Engineer: How does the starting design, a 64-residue minibinder, sit on its target, a pyridoxamine 5'-phosphate oxidase N-terminal domain-containing protein from Actinomycetes?

Target: MLTDADRALLSRPLHAYVATVAKPDRLPAPRPVWFDLTPEGDIQIFSTPTTARVARLRAVPRATAVVATPIGEPEHWVAVEGDVTLHDEGASELAAKLAHRYWGEELDAAHAAVVDEWLRSELVRIAIHPTAVKRFAD

Starting design: MEEIKKAFKAVEKDPTSLEKGQALKDALDDFQTMDSSPEEILQHMYYQKEFYKRFPDLHKKVYN

A model of the two together, with the target as the first chain:
């Protein structure tokens, strides 16, 4: 279960390093992504439906996510292991929300064009429902 | 981006090659959205969509 301190960390525009289950002969490759924490305590990210990440999650709907404070702050990290659900609804809205969170509220024309393309695209919202949480805090 | 363009051209020339389809998939999967310019992000999305749209059988085989 996420503590109030964990939720505070996960509310910052930090990177989540997300790994999915790989085939037996390959190590999982954590990838940095934008993420959102829902009020229910789920971690959600978005992806295009044709990526390797989505294919792996359709085969094995499990993922891990790690978020940590930047270097120079007191050490605090949260590692989540969870069950994954995939959703069509809300995916483009999530992409737009995250673009403003990470790139800033006011976007120049070039960044706005990316958001416009995401809003026109078929995206997948990936929800990680925590089943185990590990942490460290100074 | 150059690897994606090169791999896409190779698929255009030989659209039944699993080897070339796999190379294109790997190049698309290696793309780092967070470290890329808006123009590169749009190009990446374009090539993802074009692969699926123009070569659906090959796409299905390499993403299976």
């Amino acid at each position: 279960m996420l503590t109030d301190a964990d939720r505070a960390l996960l509310s910052r525009p930090l990177h989540a390093y997300v790994a999915t289950v790989a085939k037996p002969d390959r190590l999982p490759a954590p990838r940095p992504v934008w993420f959102d924490l829902t009020p229910e305590g789920d971690i959600q990210i978005f992806s295009t439906p044709t990526t390797a990440r989505v294919a792996r999650l359709r085969a094995v709907p499990r993922a891990t996510a790690v978020v940590a404070t930047p270097i120079g702050e007191p050490e605090h990290w949260v590692a989540v292991e969870g069950d994954v659900t995939l959703h069509d609804e809300g995916a483009s809205e999530l992409a737009a929300k995250l673009a403003h969170r990470y790139w800033g509220e006011e976007l120049d024309a070039a960044h706005a064009a990316v958001v416009d393309e995401w809003l026109r695209s078929e995206l997948v919202r990936i929800a990680i429902h925590p089943t185990a949480v590990k942490r460290f805090a100074d | 981006m150059e690897e994606i363009k090169k791999a896409f051209k190779a698929v255009e020339k030989d659209p039944t090659s699993l080897e070339k389809g796999q190379a294109l998939k790997d190049a698309l999967d290696d793309f780092q959205t967070m470290d890329s310019s808006p123009e590169e992000i749009l190009q990446h999305m374009y090539y993802q969509k074009e692969f699926y749209k123009r070569f659906p059988d090959l796409h299905k085989k390499v993403y299976n």

Analyst: All structures and binding effects here are predicted by computation, not measured in a laboratory. The binder's helix 3 lays P38, I41, L42 and M45 against the target's helical surface from W103 to W118, while its K49 forms a salt bridge with target E117. Binder M34, in a loop, rests on target H15, P32, V33 and W34. Helix 2 reaches target R31, and helix 4 meets target T50.

Engineer: With that as the incumbent, what does D29->S + I41->A do?

Analyst: The mutant ranks far worse. Binder D29 had a backbone hydrogen bond with target R31, and I41 lay against target W103 and V114. Now no reliable pose emerges. Alanine may leave that hydrophobic patch uncovered, but either substitution could be responsible.

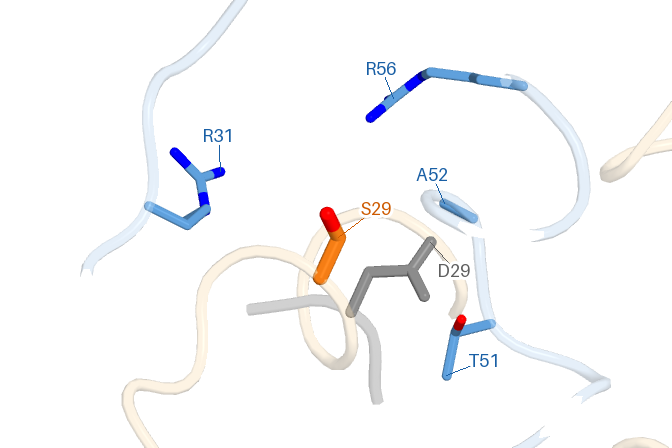
D29->S near target R31, A52 and R56, with the old side chain gray, the new one orange and target residues blue. These views use one predicted model apiece and draw its polar contacts as dashes; some don't hold up in repeat predictions, and the text doesn't count them.

Engineer: What about T33->M + P38->I?

Analyst: That is predicted to be severely damaging, and the binder's placement becomes uncertain. Its loop residue T33 had no stable contact, whereas P38 sat on target A110 and H111. That makes the proline the likelier cause, though this pair cannot establish it.

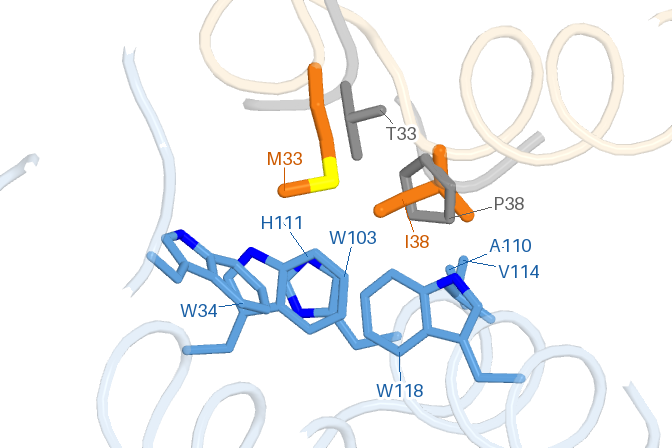
T33->M + P38->I with target W34, A110, H111 and W118.

Engineer: And D29->Y + H59->N?

Analyst: It ranks about the same, so the incumbent stays. The tyrosine trades a backbone hydrogen bond for packing against target R31, A52 and R53, while the asparagine in helix 4 gives up target T50. Binder D26 also gains a salt bridge to target R26. Gains and losses may cancel.

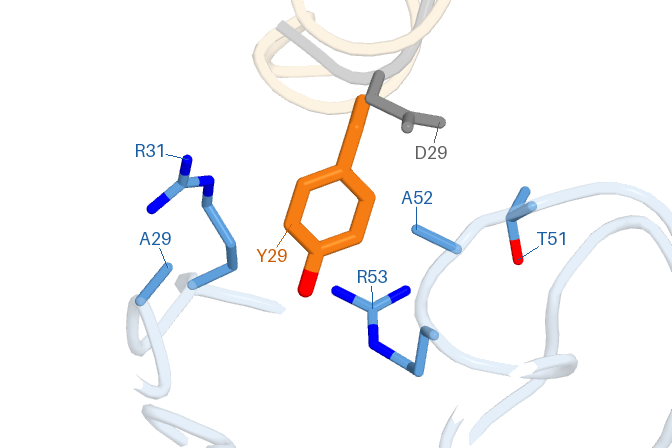
D29->Y beside target R31, A52 and R53.

Engineer: How does Q48->N, in helix 3, fare?

Analyst: It is predicted to be tolerated, with no gain, and is not kept. The shorter amide loses the hydrogen bond to target T48, and binder K49 loses its bond to target S121. Apparently neither is essential here.

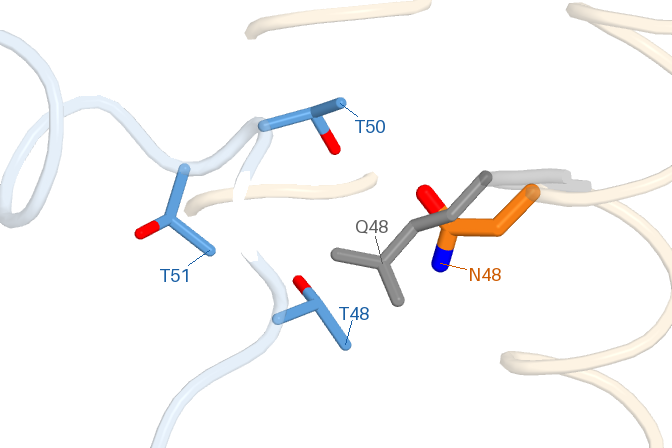
Q48->N beside target T48, T50 and T51.

Engineer: What happens with P38->R?

Analyst: The mutant ranks far worse, with no dependable pose, and here position 38 alone is responsible. A long, charged side chain may fit poorly where the compact proline ring met target A110 and H111, or the binder may need proline's rigid backbone.

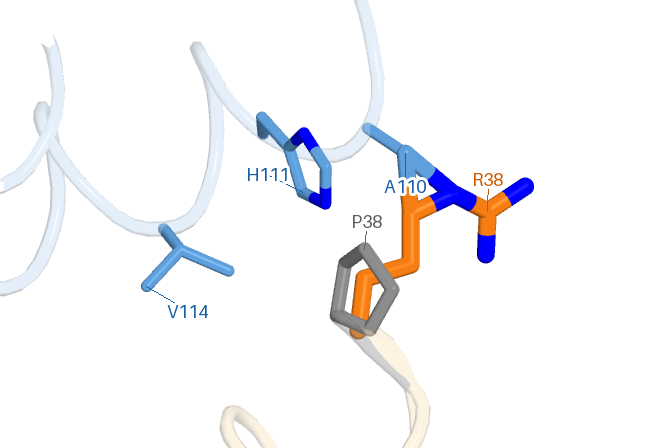
P38->R with target A110, H111 and V114.

Engineer: And P38->H + M45->S?

Analyst: This also ranks far worse, and the binder cannot be placed with confidence. Besides replacing the proline, it puts a small polar group where binder M45 lay along target E117 and W118. The serine's share of the harm is unknown.

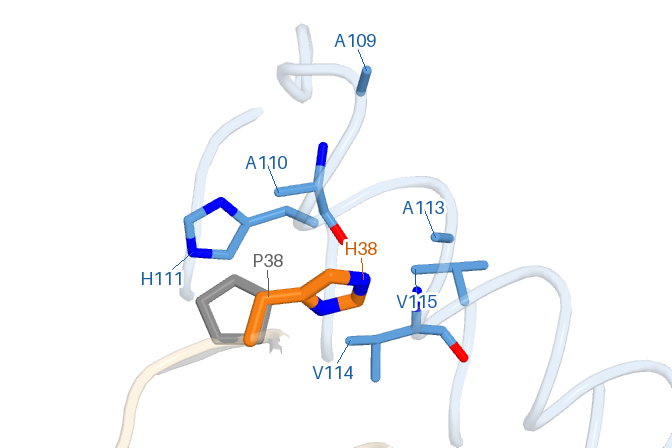
P38->H laid onto the earlier design's pose, near target A110, H111 and V114.

Engineer: What does M34->V do in the loop?

Analyst: It ranks better and becomes the incumbent. Valine keeps target H15, P32 and V33 but lets go of W34. Nearby, binder D29 settles against target A52, binder D30 gains a backbone hydrogen bond with target R31, and binder Q32 meets target P32. A shorter hydrophobic side chain plausibly lets this whole stretch sit closer.

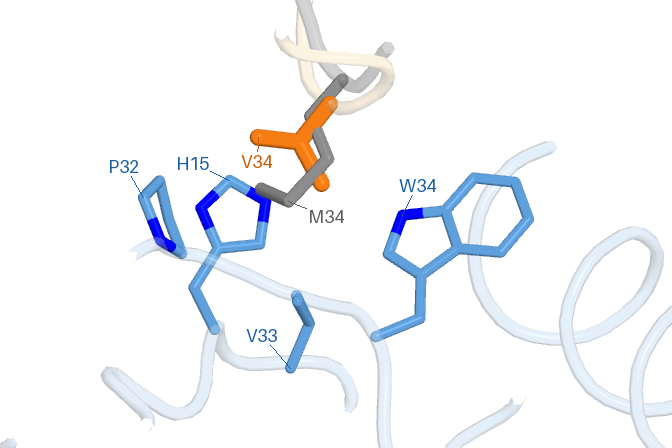
M34->V among target H15, P32, V33 and W34.

Engineer: Building on that, how about K25->I + I41->T?

Analyst: The pair is predicted to be damaging. In helix 2, K25 only grazed target A52, and isoleucine finds no lasting partner. Threonine at 41 keeps target V114 but loses W103. New salt bridges to target R26 and R56 appear, while hydrogen bonds to target R31, T48 and A52 vanish. A smaller, more polar residue probably suits the tryptophan less well, though its effect is not isolated.

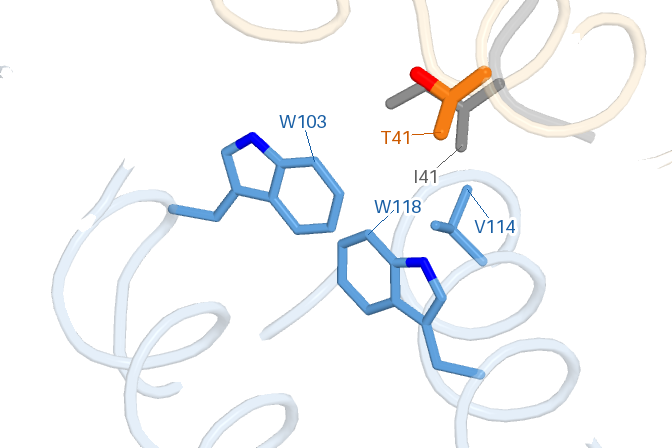
I41->T with target W103, V114 and W118.

Engineer: What about D35->T + P38->Y?

Analyst: It ranks far worse and yields no trustworthy pose. Binder D35, in the loop, only brushed target H15, so exchanging the proline for a bulky aromatic ring is the stronger suspect.

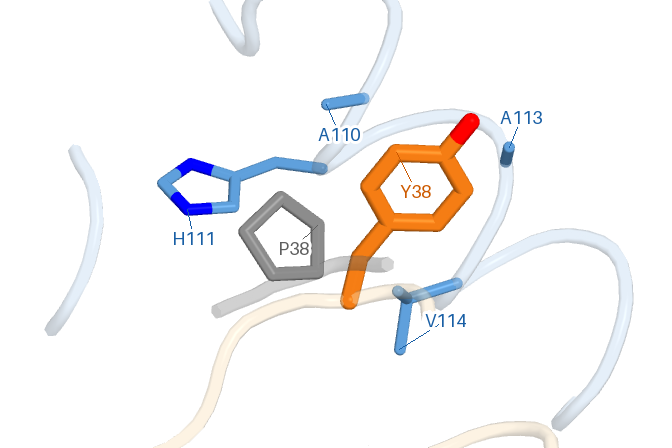
P38->Y near target A110, H111, A113 and V114.

Engineer: And P38->T alone?

Analyst: That is predicted to be strongly damaging. Threonine still touches target A110 and H111 and adds V114, so the contacts don't explain the result. Proline restricts the backbone and often favors a helix's first turn. A role in shaping the start of helix 3 would account for small and large replacements both faring badly.

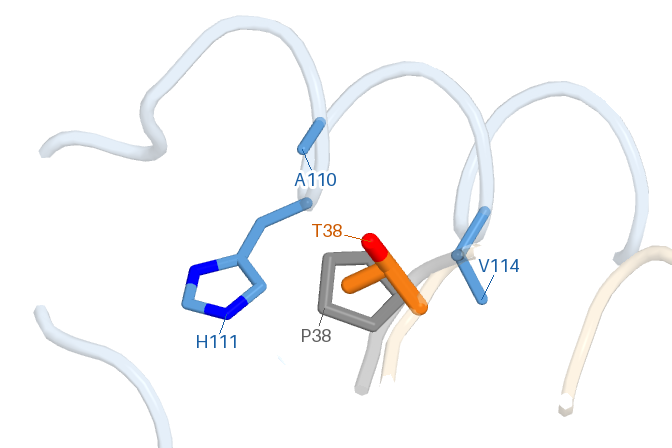
P38->T beside target A110, H111 and V114.

Engineer: How does T33->F + V34->G come out?

Analyst: It ranks far worse. Phenylalanine reaches target W34, but glycine has no side chain to cover target H15, P32 and V33. Helix 2 also loses its hydrogen bonds to target R31 and A52. An emptied hydrophobic site and a looser loop are plausible causes, although the phenylalanine may contribute.

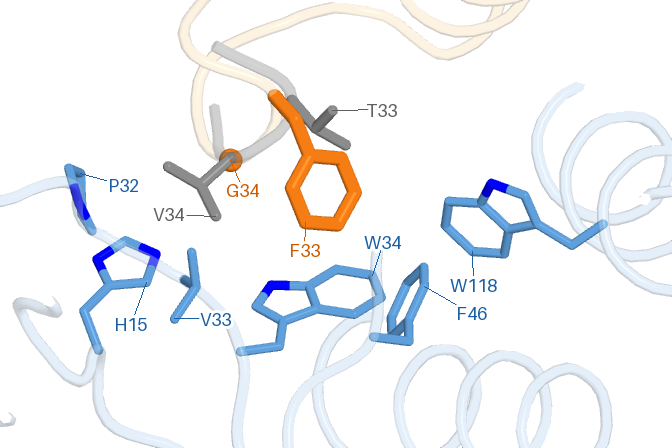
T33->F + V34->G with target H15, P32, V33 and W34.

Engineer: What of P38->V + I41->Y?

Analyst: The mutant ranks far worse, with no convincing placement. Tyrosine might crowd target W103 and V114, where isoleucine fitted, but losing the proline could be enough by itself.

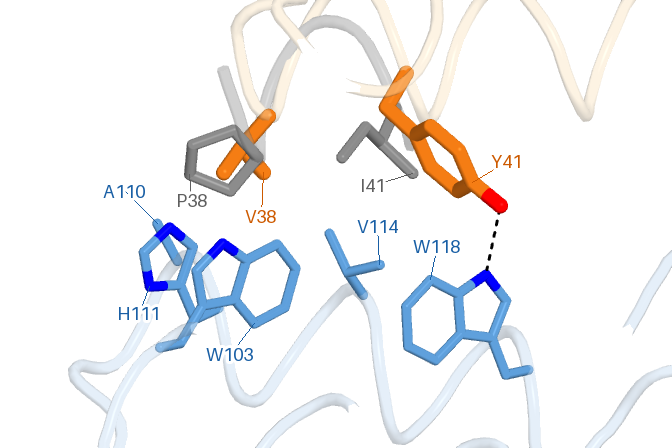
P38->V + I41->Y with target W103, A110, H111 and V114.

Engineer: And E39->G + M45->R, both in helix 3?

Analyst: They are predicted to be very damaging together, leaving the pose unresolved. Binder E39 hardly met target A110, but glycine can weaken a helix. Arginine brings a charge where methionine lay against target W118, and target E117 nearby is no guarantee of a useful salt bridge. Either could explain the drop.

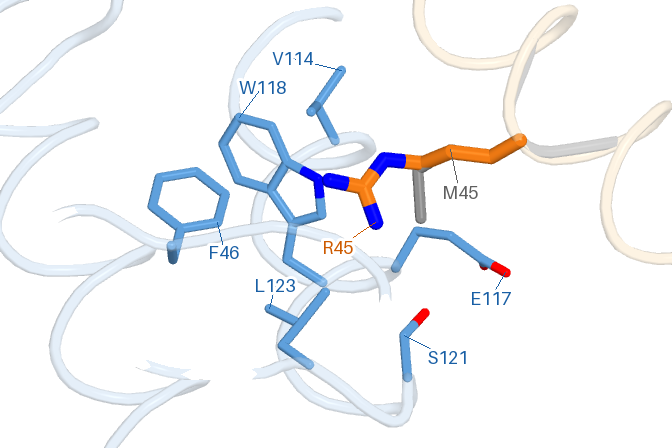
M45->R laid onto the earlier design's pose, near target E117, W118 and S121.

Engineer: What does Q32->M do?

Analyst: It ranks level with the incumbent and is not carried forward. This loop position keeps target P32 and adds packing against R31, so an extra contact need not improve a design.

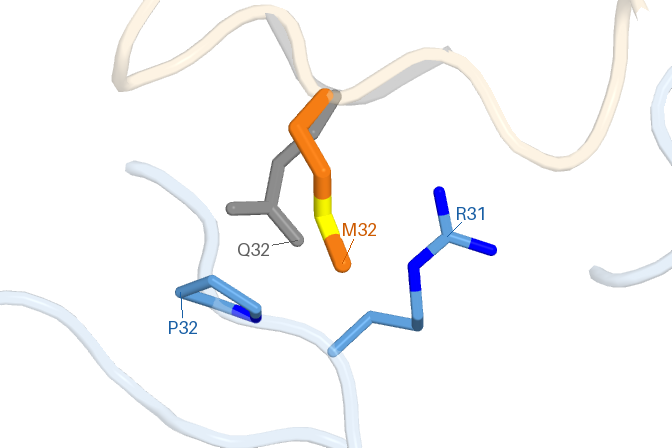
Q32->M beside target R31 and P32.

Engineer: How about M45->L + Y63->N?

Analyst: The pair is predicted to be advantageous, and both substitutions join V34 in the incumbent. Leucine keeps target E117 but leaves W118, which binder T33 and I41 now pack against. Near the binder's end, asparagine only skims target T50, where tyrosine had packed, and binder K25 gains a hydrogen bond to that residue's backbone. Leucine is hydrophobic and favors helices, so it may help its neighbors settle, but the credit cannot be divided.

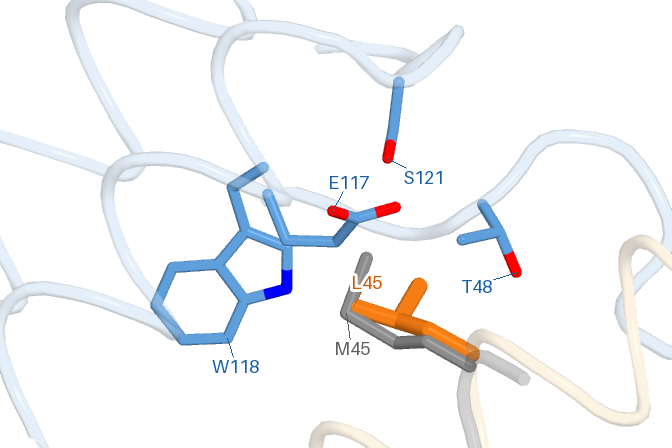
M45->L with target T48, E117, W118 and S121.

Engineer: What happens with V34->Y?

Analyst: It ranks worse. In the incumbent, valine touches target H15, P32, V33 and, once again, W34. Tyrosine keeps V33 and W34 and reaches target F46, but abandons H15 and P32. The recently gained contacts of binder K25 and T33 go too. The ring seems too large for the loop to sit as it did.

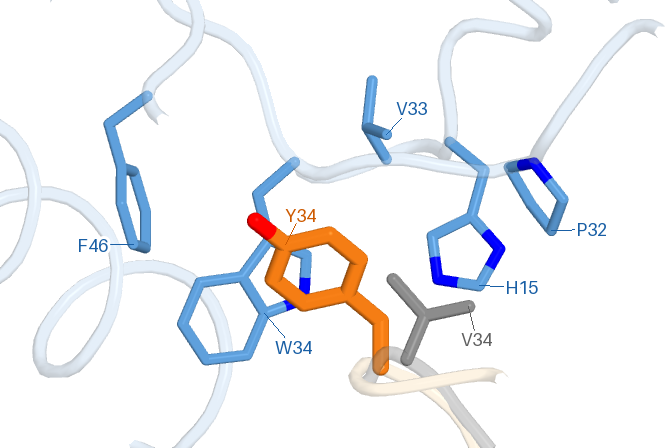
V34->Y among target H15, P32, V33, W34 and F46.

Engineer: And Q48->V + N63->Q?

Analyst: This mutant ranks better and replaces the incumbent. Valine gives up the hydrogen bond to target T48 and only grazes T48 and T50, while glutamine just brushes target K23. The gains lie elsewhere: binder Y52 returns to target T50, and binder N64 rests on target A52 and A55. The benefit may therefore be indirect, and neither substitution can claim it alone.

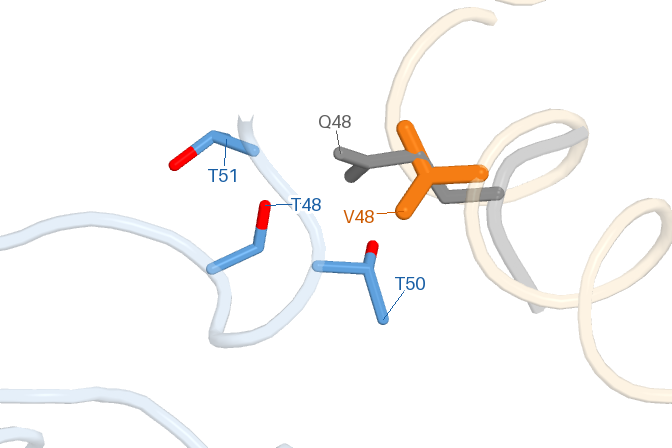
Q48->V beside target T48, T50 and T51.

Engineer: Which design is best overall?

Analyst: The one carrying M34->V + M45->L + Q48->V + Y63->Q relative to the start. It ranks far better than the starting design, and its interface is predicted with confidence.

Final design: MEEIKKAFKAVEKDPTSLEKGQALKDALDDFQTVDSSPEEILQHLYYVKEFYKRFPDLHKKVQN

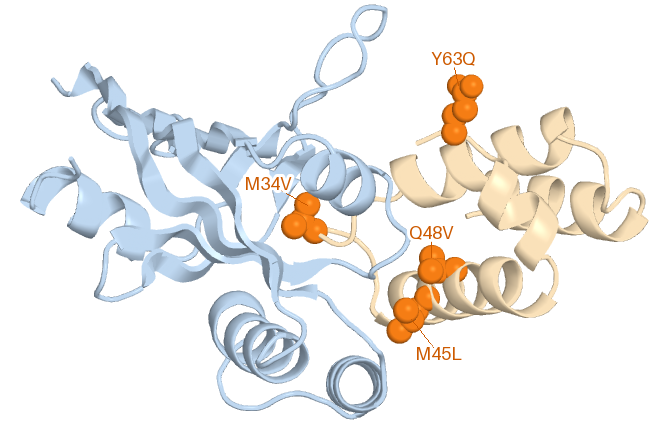
The final complex, with the target pale blue, the binder pale orange and side chains that differ from the start as orange spheres.

Engineer: So what does this target want from a binder?

Analyst: The predictions favor proline at binder position 38, against target A110 and H111, followed by a hydrophobic helix face. There, I41 covers target W103, V114 and W118, L42 meets target A113, V114 and E117, and L45 lies along E117. Binder K49 adds a salt bridge to E117 and a hydrogen bond to target S121, though neither K49 nor L42 is tested by substitution.

In the loop, they favor a compact hydrophobic residue at 34, with valine ahead of methionine and tyrosine on the target's H15, P32, V33 and W34 patch. Helix 2 supplies polar contacts: K25 and D29 bond to the backbone of target T50 and A52, and D30 pairs with target R31. Binder Y52 and H59 rest on target T50, while position 48 needs no hydrogen bond and 63 no aromatic ring.

Above all, the predictions argue against replacing P38, and they also disfavor a large ring at 34. Less certainly, since the evidence comes from paired substitutions, they disfavor glycine at 34 or 39, a small or polar residue at 41, and serine or arginine at 45.